# Fitting a minibinder to a DUF3572 domain-containing protein

The target, a DUF3572 domain-containing protein: MPKDNDRGRGAPLETARQLALDALLFLAGDTLRITKFLNVTGMEAATLRERARDDETLIAVLEYLLADETLLFVFAANGSHRPDEVAPALERLQREGDMSGGRR

The starting minibinder, 76 residues long: RRFRRFSRYFRGIRRLFLEGRRRRARAGSAPVRLNGLNDPRTRRFLRRLYLDIKEIVLEYYRDNGNEPYYRRLLAQ

Predicted structure:
């Protein structure tokens, strides 16, 4: 049976990245929310701009939502997502990072 | 809530926080703090940040074949 990963894109990894990017955009659209995120992660705003695509950044975004149930619910309601989609997305991104074997 | 307890458990937030401390210590630079949300420089930078993130999101939706969403997001 052939493996058609490239032709069947929609795999859980890309779905997890898309969800995390939606969450990052949700935070960035509110000045207070994005400022708190930067403070909690210790990231400078310029660093977030450069690393927004990095899975490490996206992991931190999803962790941040899972640690704040009220914010998680607001994100899910605004973005047509279920709150229970966030933890599986985080787990998928963590698994990808573990399998990649620690680059830079 | 007990946000600090959860961040001790979450690897990603902890790693970014430690990297930020090491980078500042090695470079000798102070972090850019976003104090005072009425500061025009701060607001301009946060707007640019939002637009950069929006463009990344658009690229993902375009690559996944979600062209109508891509067009709506551009119009904002």
């Amino acid at each position: 049976m052939p493996k058609d990963n490239d032709r069947g894109r929609g795999a859980p990894l890309e779905t997890a990245r898309q969800l995390a990017l939606d969450a990052l955009l949700f935070l960035a659209g509110d000045t207070l929310r994005i400022t708190k995120f930067l403070n909690v992660t210790g990231m400078e705003a310029a660093t977030l701009r450069e690393r927004a695509r990095d899975d490490e950044t996206l992991i931190a975004v999803l962790e941040y939502l899972l640690a704040d149930e009220t914010l998680l619910f607001v994100f899910a309601a605004n973005g047509s997502h279920r709150p229970d989609e966030v933890a599986p997305a985080l787990e998928r991104l963590q698994r990808e990072g573990d399998m990649s074997g620690g680059r830079r | 809530r007990r946000f600090r307890r959860f961040s001790r458990y979450f690897r990603g937030i902890r790693r970014l926080f430690l990297e930020g401390r090491r980078r500042r210590a090695r470079a000798g630079s102070a972090p850019v703090r976003l104090n005072g949300l009425n500061d025009p420089r701060t607001r301009r930078f946060l707007r640019r940040l939002y637009l950069d993130i929006k463009e990344i999101v658009l690229e993902y939706y375009r690559d996944n074949g979600n062209e109508p969403y891509y067009r709506r997001l551009l119009a904002q």

The site is mostly helical. The binder's first helix lies against target Glu63 and the turn from Thr41 to Met43. Its second helix covers target Leu21, Leu24 and Leu25, with polar contacts to Asp22, Arg49 and Arg53, and the connecting loop touches target Thr31 and Leu32.

All structures and binding effects here are computed rather than measured, and they may be mistaken. Each variant is made from, and compared with, the parent sequence, meaning the best design so far. Replacements are always in the binder.

## The target's Thr41 turn and the two binder helices

Binder Gly20, in the first helix, only grazes target Gly42. Gain, loss or no change from Gly20 to Asn?

Prediction: Gain, and this variant becomes the parent sequence. Asn20 hydrogen-bonds to the backbone of target Thr41 and rests against Gly42 and Met43. Turns often leave backbone groups exposed, and a short amide probably suits this one well enough to outweigh contacts lost at binder Arg11 and Leu46.

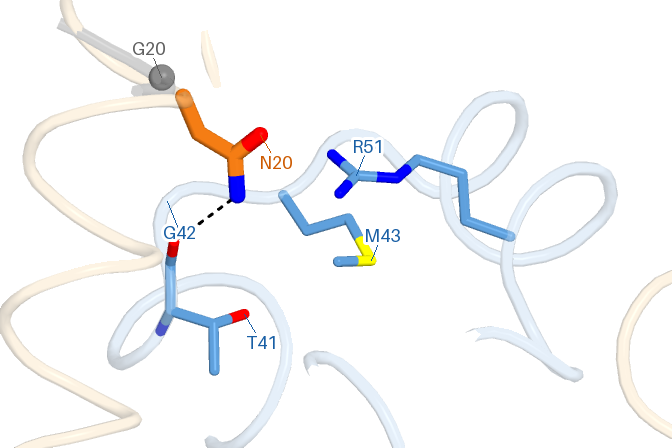
Gly20 to Asn near target Thr41, Gly42, Met43 and Arg51, with the old side chain gray, the new one orange and target residues blue. These views use one predicted model apiece and draw its polar contacts as dashes; only those that persist from model to model count as bonds in the text.

Binder Asn20 now holds that turn, while Ile53 in the second helix sits against target Leu24 and Leu25. Do Asn20 to Gln and Ile53 to Ala together damage the interface?

Prediction: Yes, binding likely suffers greatly. The binder can no longer be placed reliably, so there are no new contacts to read. Glutamine may overreach the turn and alanine may leave a hydrophobic gap, but the two effects cannot be separated.

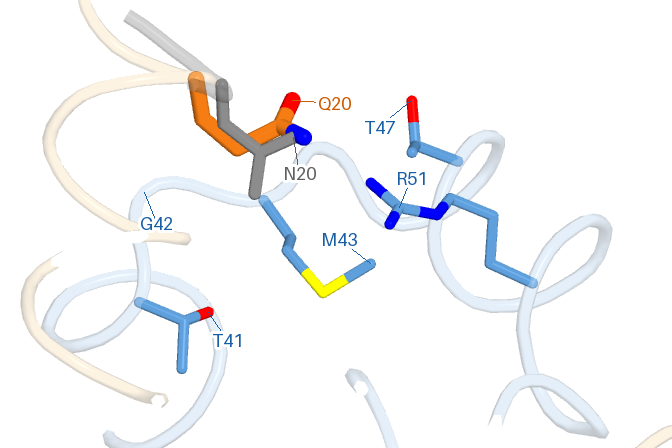
Asn20 to Gln, with target Thr41, Gly42, Met43, Thr47 and Arg51.

Binder Asn64, in the second helix, scarcely reaches target Glu14. Is Asn64 to Arg a gain-of-affinity replacement?

Prediction: No, modelled affinity is about the same, and the parent sequence stays. Arg64 forms a salt bridge with target Glu14, while binder Tyr9 and Leu16 lose some packing. Such a bridge may earn little if water already satisfies both charges.

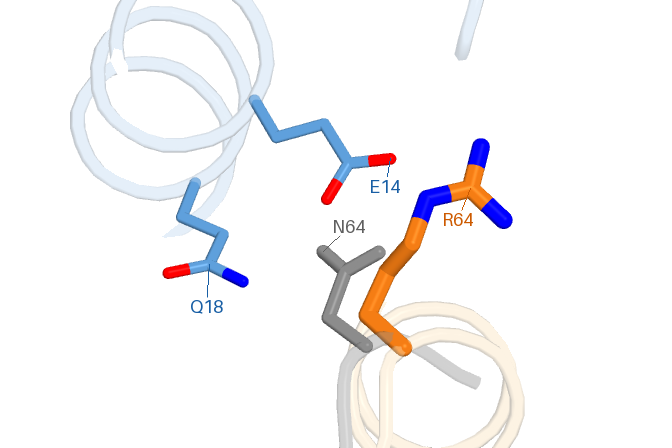
Asn64 to Arg, with target Glu14 and Gln18.

Back at the turn, binder Asn20 bonds to the backbone of target Thr41 and touches Gly42 and Met43. Can you explain what Asn20 to Leu does to binding?

Prediction: It is expected to impair binding severely. Leu20 only brushes target Gly42, and binder Tyr9, Gly12 and Ile13 lose contacts too. Leucine is close to asparagine in size but its side chain cannot hydrogen-bond, which suggests that polarity matters more than bulk here.

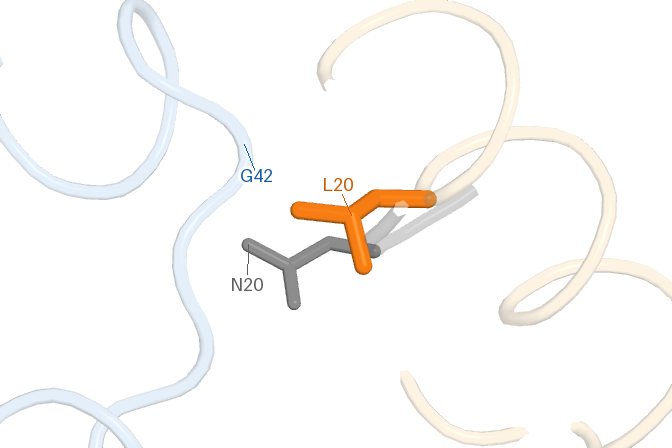
Asn20 to Leu beside target Gly42, with the old binder laid onto the new pose.

Binder Gly12, in the first helix, hydrogen-bonds through its backbone to target Glu63. Gain, loss or no change from Gly12 to Gln?

Prediction: A large loss. Gln12 finds no lasting partner and the binder shifts, drawing its Tyr9 off target Leu66 and Leu90 and its Ile13 off target Val40. A new salt bridge from binder Arg24 to target Glu44 does not compensate. Glycine probably allows a close approach that a longer side chain obstructs.

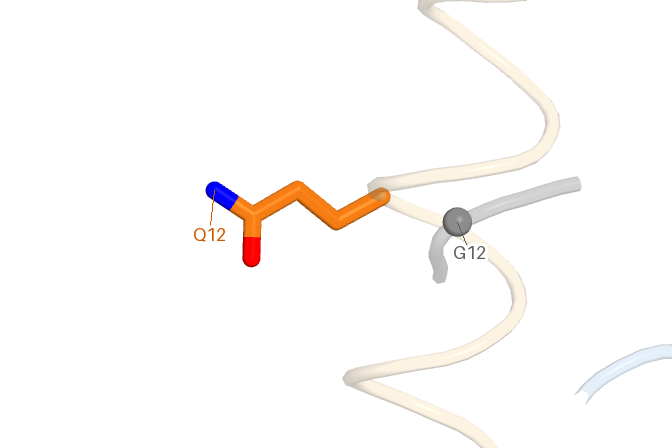
Gly12 to Gln, with the old binder laid onto the new pose and no target residue near enough to draw.

## The binder's aromatic side chains

Binder Tyr61, in the second helix, leans on target Gln18 and hydrogen-bonds to Asp22. Can you tell whether Tyr61 to Lys damages the interface?

Prediction: No, binding likely holds, though the replacement is not kept. Lys61 forms a salt bridge with target Asp22, apparently a fair exchange for the ring's packing and hydrogen bond.

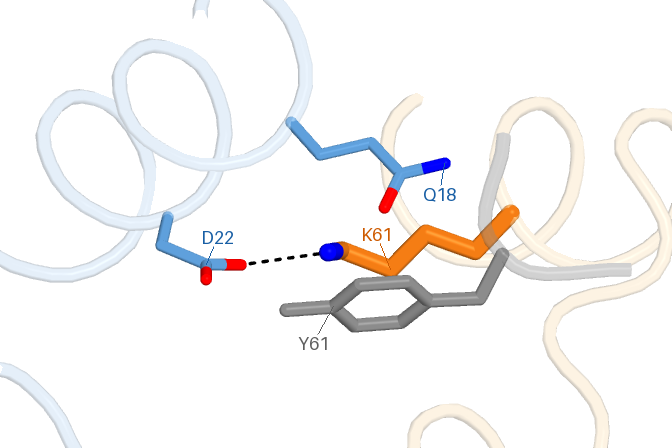
Tyr61 to Lys, with target Gln18 and Asp22.

Binder Phe17, in the first helix, covers target Thr41 and Gly42, and its backbone hydrogen-bonds to that of Thr41. Does Phe17 to Gln raise affinity?

Prediction: No, computed affinity is essentially unchanged, and Phe17 stays. Gln17 still touches target Thr41 and bonds to the backbone of Val40. The ring seems dispensable when its substitute keeps hold of the turn.

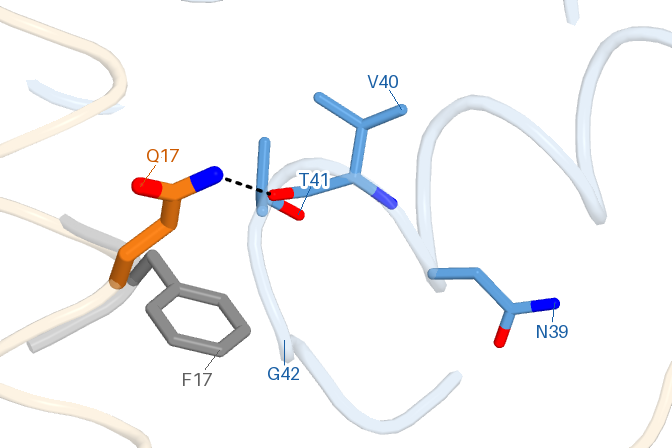
Phe17 to Gln, with target Asn39, Val40, Thr41 and Gly42.

Binder Tyr69, in the third helix, has no consistent contact with the target. What does Tyr69 to Arg do to binding?

Prediction: It is expected to enhance binding, and Arg69 joins the parent sequence. The arginine hydrogen-bonds to the backbone of target Gly79 and Ser80. Its long reach and hydrogen-bond donors probably suit the carbonyls left free where a target helix ends.

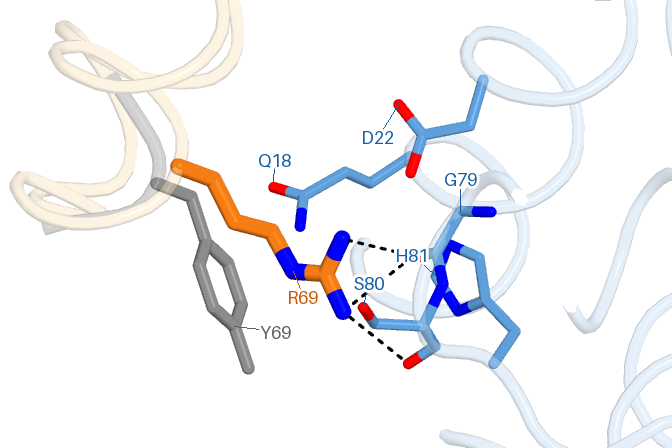
Tyr69 to Arg, with target Gln18, Asp22, Gly79, Ser80 and His81.

## The second helix and the connecting loop

In the binder's second helix, Leu49 lies against target Arg49, while Tyr60 bonds to target Glu14 and covers Arg17, Gln18 and Leu21. Gain, loss or no change from Leu49 to Glu with Tyr60 to Phe?

Prediction: No real change, so neither is kept. Glu49 touches target Ala45, and Phe60 retains the ring's packing without the hydrogen bond. That bond may be worth little, or its loss may be offset, since binder Asn20 now bonds to target Arg51.

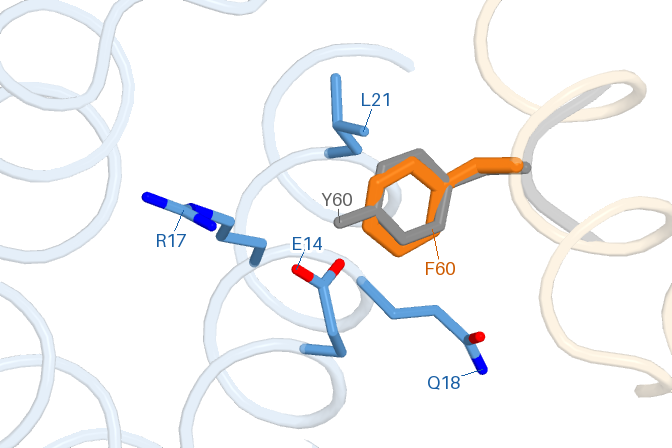
Tyr60 to Phe, with target Glu14, Arg17, Gln18 and Leu21.

Binder Lys54 makes only glancing contact with target Leu25. Would Lys54 to Ile damage the interface?

Prediction: Yes, binding likely suffers. Ile54 reaches target Leu25 no better than lysine does, so the more hydrophobic side chain adds no packing there. The contacts do not explain the loss.

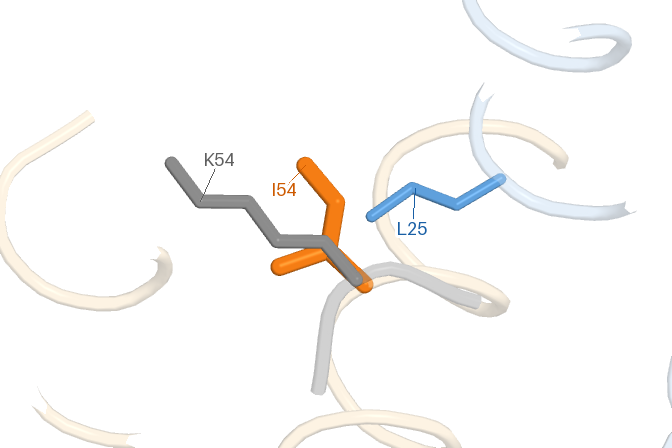
Lys54 to Ile, with target Leu25.

Binder Leu46 rests on target Thr31, and binder Tyr61 engages target Gln18 and Asp22. Is Leu46 to Ile with Tyr61 to Met a gain-of-affinity pair?

Prediction: No, it reduces modelled affinity. Ile46 adds contact with target Ile34, while Met61 keeps target Gln18 but loses the bond to Asp22. Binder Ser29 and Glu59 also lose their polar links to target Glu44 and Arg53, respectively. These polar losses are a plausible cause, though neither replacement can be singled out.

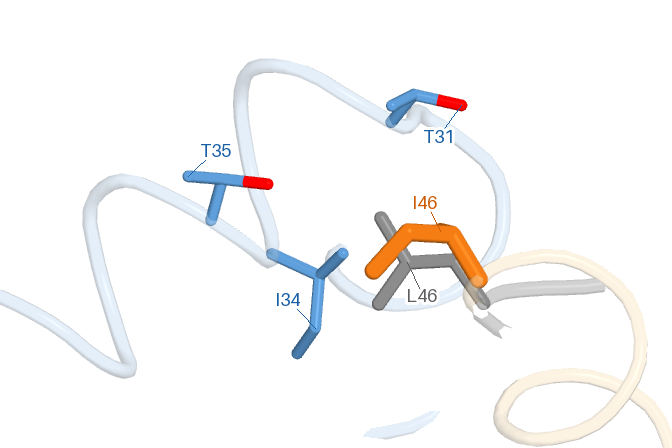
Leu46 to Ile, with target Thr31, Ile34 and Thr35.

Binder Pro31, in the connecting loop, just brushes target Asn39. Binder Tyr60 bonds to target Glu14 and lies across Arg17, Gln18 and Leu21. How do Pro31 to Leu and Tyr60 to Ser affect binding?

Prediction: Together they enhance computed binding, and both are carried forward. Leu31 settles against target Asn39, Gly42 and Met43, while Ser60 hydrogen-bonds to target Gln18. Binder Phe17 and Arg24 also gain packing at the turn. Fuller coverage there may outweigh the lost ring, but each replacement's share is unknown.

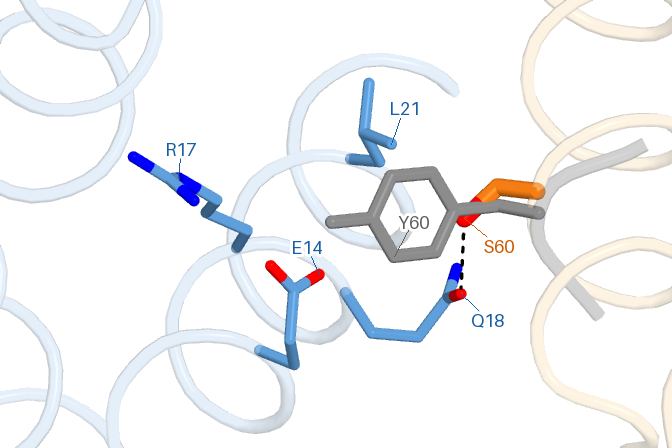
Tyr60 to Ser, with target Glu14, Arg17, Gln18 and Leu21.

Binder Tyr50 lies over target Leu25, Ala28 and Gly29, and binder Ser60 bonds to target Gln18. Gain, loss or no change from Tyr50 to Gln with Ser60 to Trp?

Prediction: A large loss. Gln50 bonds to target Thr31 and the Ala28 backbone but leaves Leu25 and Gly29, while Trp60 rests on target Arg17 and Leu21. Alanine and glycine offer a shallow surface that suits a ring, so uncovering it may be costly. The bulky tryptophan could also contribute.

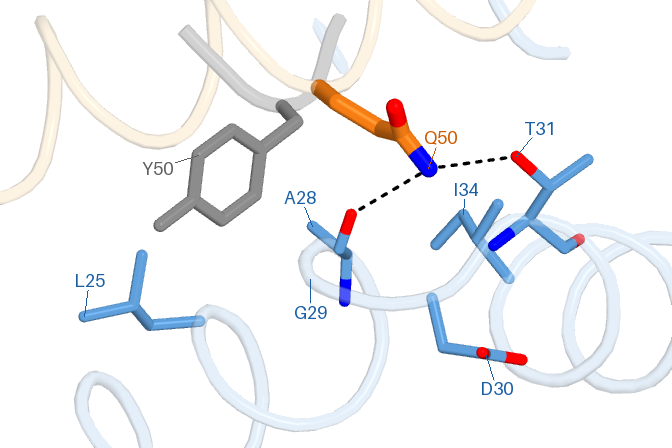
Tyr50 to Gln, with target Leu25, Ala28, Gly29, Asp30, Thr31 and Ile34.

Binder Leu46 still sits against target Thr31. Can you tell whether Leu46 to Ala damages the interface?

Prediction: Yes, binding likely suffers. Ala46 still touches target Thr31, but binder Leu31 loses target Asn39 and Met43, and binder Leu37 loses target Thr35. Leucine's size and shape may help hold the connecting loop in place.

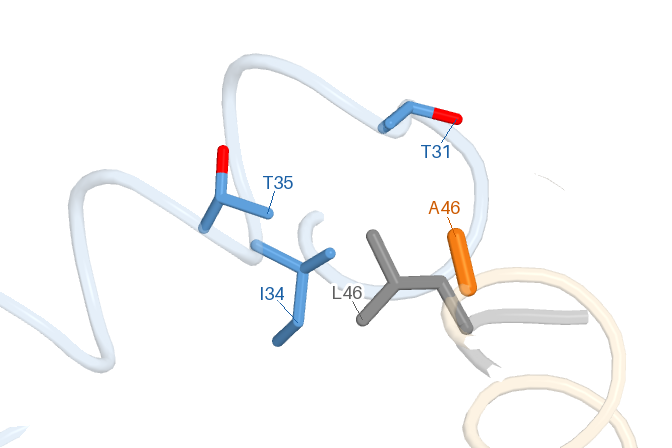
Leu46 to Ala, with target Thr31, Ile34 and Thr35.

## The first helix and its flanking loops

Binder Phe17 covers target Thr41 and Gly42, while binder Tyr61 touches target Gln18 and bonds to Asp22. Do Phe17 to His and Tyr61 to Lys raise affinity?

Prediction: No, predicted affinity falls sharply. Lys61 bonds to target Gln18 and pairs with Asp22, but His17 has no stable contact. The binder shifts, and its Gly12 and Ile13 lose their backbone bonds to target Glu63. Because Lys61 alone is tolerated in an earlier parent sequence, histidine's failure to hold the turn is the likelier cause.

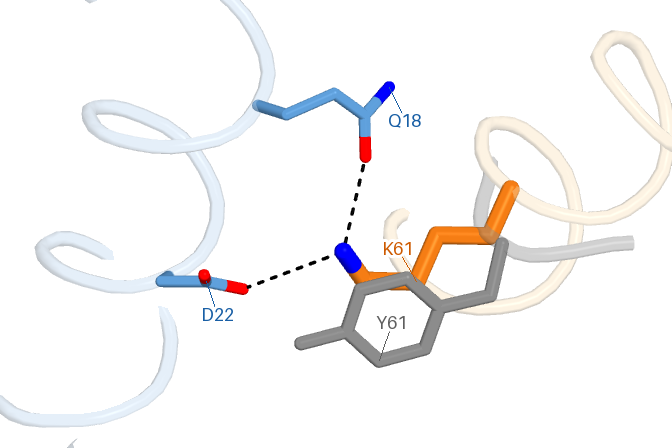
Tyr61 to Lys, with target Gln18 and Asp22.

Binder Ala27, in the first helix, has no regular partner. Binder Val32, in the loop, touches target Thr35 and bonds through its backbone to target Asn39. Can you explain what Ala27 to Lys and Val32 to Ile do to binding?

Prediction: They are expected to enhance it, and both enter the parent sequence. Lys27 forms a salt bridge with target Glu44, Ile32 preserves valine's contacts, and binder Leu34 gains target Lys36. The charge pair is a plausible reason, although this variant does not isolate it.

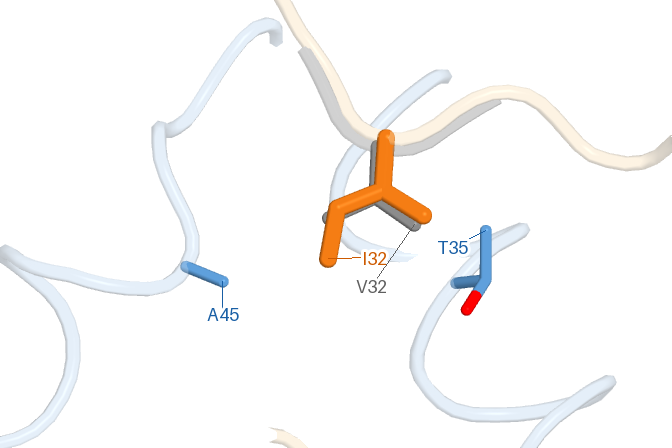
Val32 to Ile, with target Thr35 and Ala45.

Binder Phe6, ahead of the first helix, touches target Ala67, and binder Leu49 now rests on target Leu48. Gain, loss or no change from Phe6 to Lys with Leu49 to Met?

Prediction: No appreciable change, and the parent sequence stands. Met49 reaches target Ile34, Leu38, Ala45 and Leu48. Lys6 lets go of target Ala67, which binder Phe10 picks up. The effects may cancel, or both may be small.

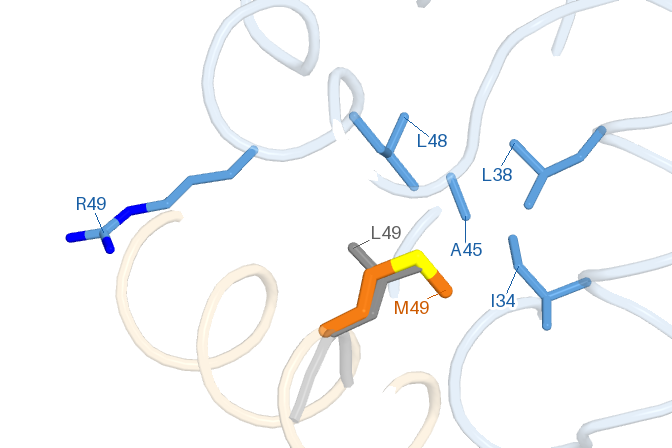
Leu49 to Met, with target Ile34, Leu38, Ala45, Leu48 and Arg49.

Binder Leu16 nestles among target Thr41, Met43 and Glu56, while binder Ile32 engages target Thr35 and Asn39. Would Leu16 to Phe with Ile32 to Val damage the interface?

Prediction: Yes, binding likely suffers. Val32 keeps the loop contacts, but Phe16 finds no settled partner. Binder Gly12 loses its bond to target Glu63, and binder Ile13 leaves target Val40 and Ala60. The ring probably fits poorly in leucine's space, though the return to valine may also cost something.

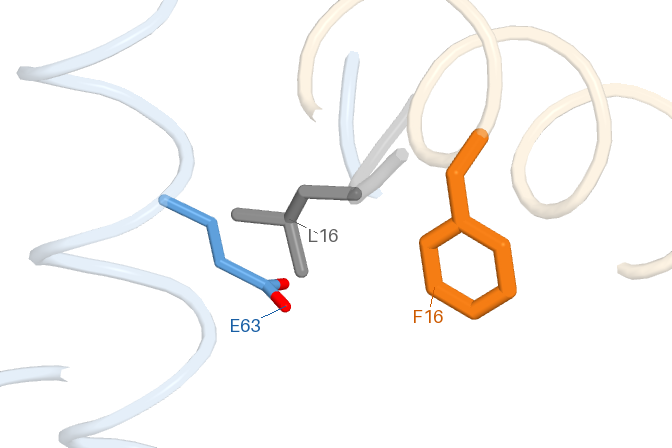
Leu16 to Phe with target Glu63, the old binder laid onto the new pose.

Binder Leu16 contacts target Thr41, Met43 and Glu56, and its neighbor Phe17 holds target Thr41 and Gly42. Is Leu16 to Met with Phe17 to Glu a gain-of-affinity pair?

Prediction: No, it lowers computed affinity. Met16 retains only target Thr41, and Glu17 merely grazes target Val40. The binder shifts and loses its backbone bonds to target Glu63. A looser grip on the turn, from either replacement or both, probably unseats the first helix.

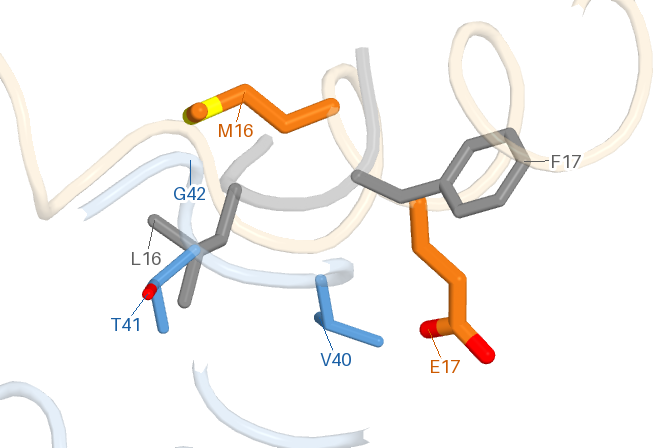
Leu16 to Met and Phe17 to Glu with target Val40, Thr41 and Gly42, the old binder laid onto the new pose.

## The whole interface

The best design carries Gly20 to Asn, Ala27 to Lys, Pro31 to Leu, Val32 to Ile, Tyr60 to Ser and Tyr69 to Arg. It is predicted to be far better than the starting binder, and its interface is modelled with confidence.

Its sequence: RRFRRFSRYFRGIRRLFLENRRRRARKGSALIRLNGLNDPRTRRFLRRLYLDIKEIVLESYRDNGNEPRYRRLLAQ

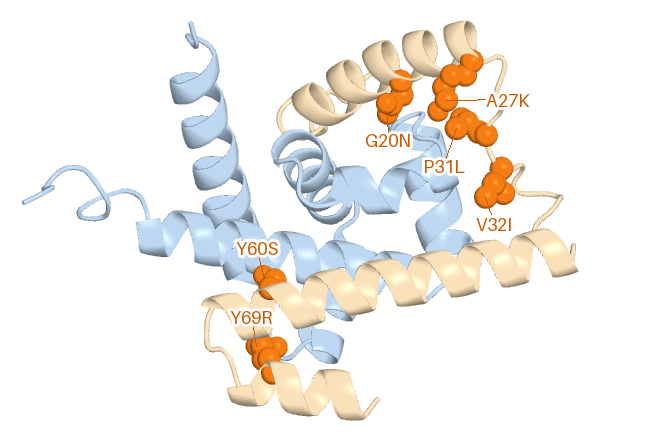
The final complex, with the target pale blue, the binder pale orange and side chains that differ from the start as orange spheres.

The predictions favor a first helix seated closely against target Glu63 and the Thr41 turn. On the binder, that means glycine at 12, aliphatic side chains like Ile13 and Leu16, a residue at 17 that holds the turn, as phenylalanine or glutamine does, and the short amide of Asn20. Binder Lys27 facing target Glu44, and hydrophobic Leu31 and Ile32 in the loop, are also favored, though each arrives as part of a pair.

Along the binder's second helix, the favored designs keep Leu46, the Tyr50 ring and hydrophobic Ile53 and Val57 over the target surface from Leu21 to Thr31. Binder positions 49, 60 and 64 appear more tolerant, and 61 accepts tyrosine or lysine as a partner for target Asp22. Binder Arg69 extends the interface to the backbone of target Gly79 and Ser80.

The predictions argue against glutamine at binder position 12, leucine at 20, alanine at 46 and isoleucine at 54. Paired replacements also cast doubt on phenylalanine at 16, histidine or glutamate at 17, and reduced hydrophobic cover at 50 or 53. Above all, they favor adding contacts while the first helix stays seated, since every variant that shifts the binder's pose fares worse.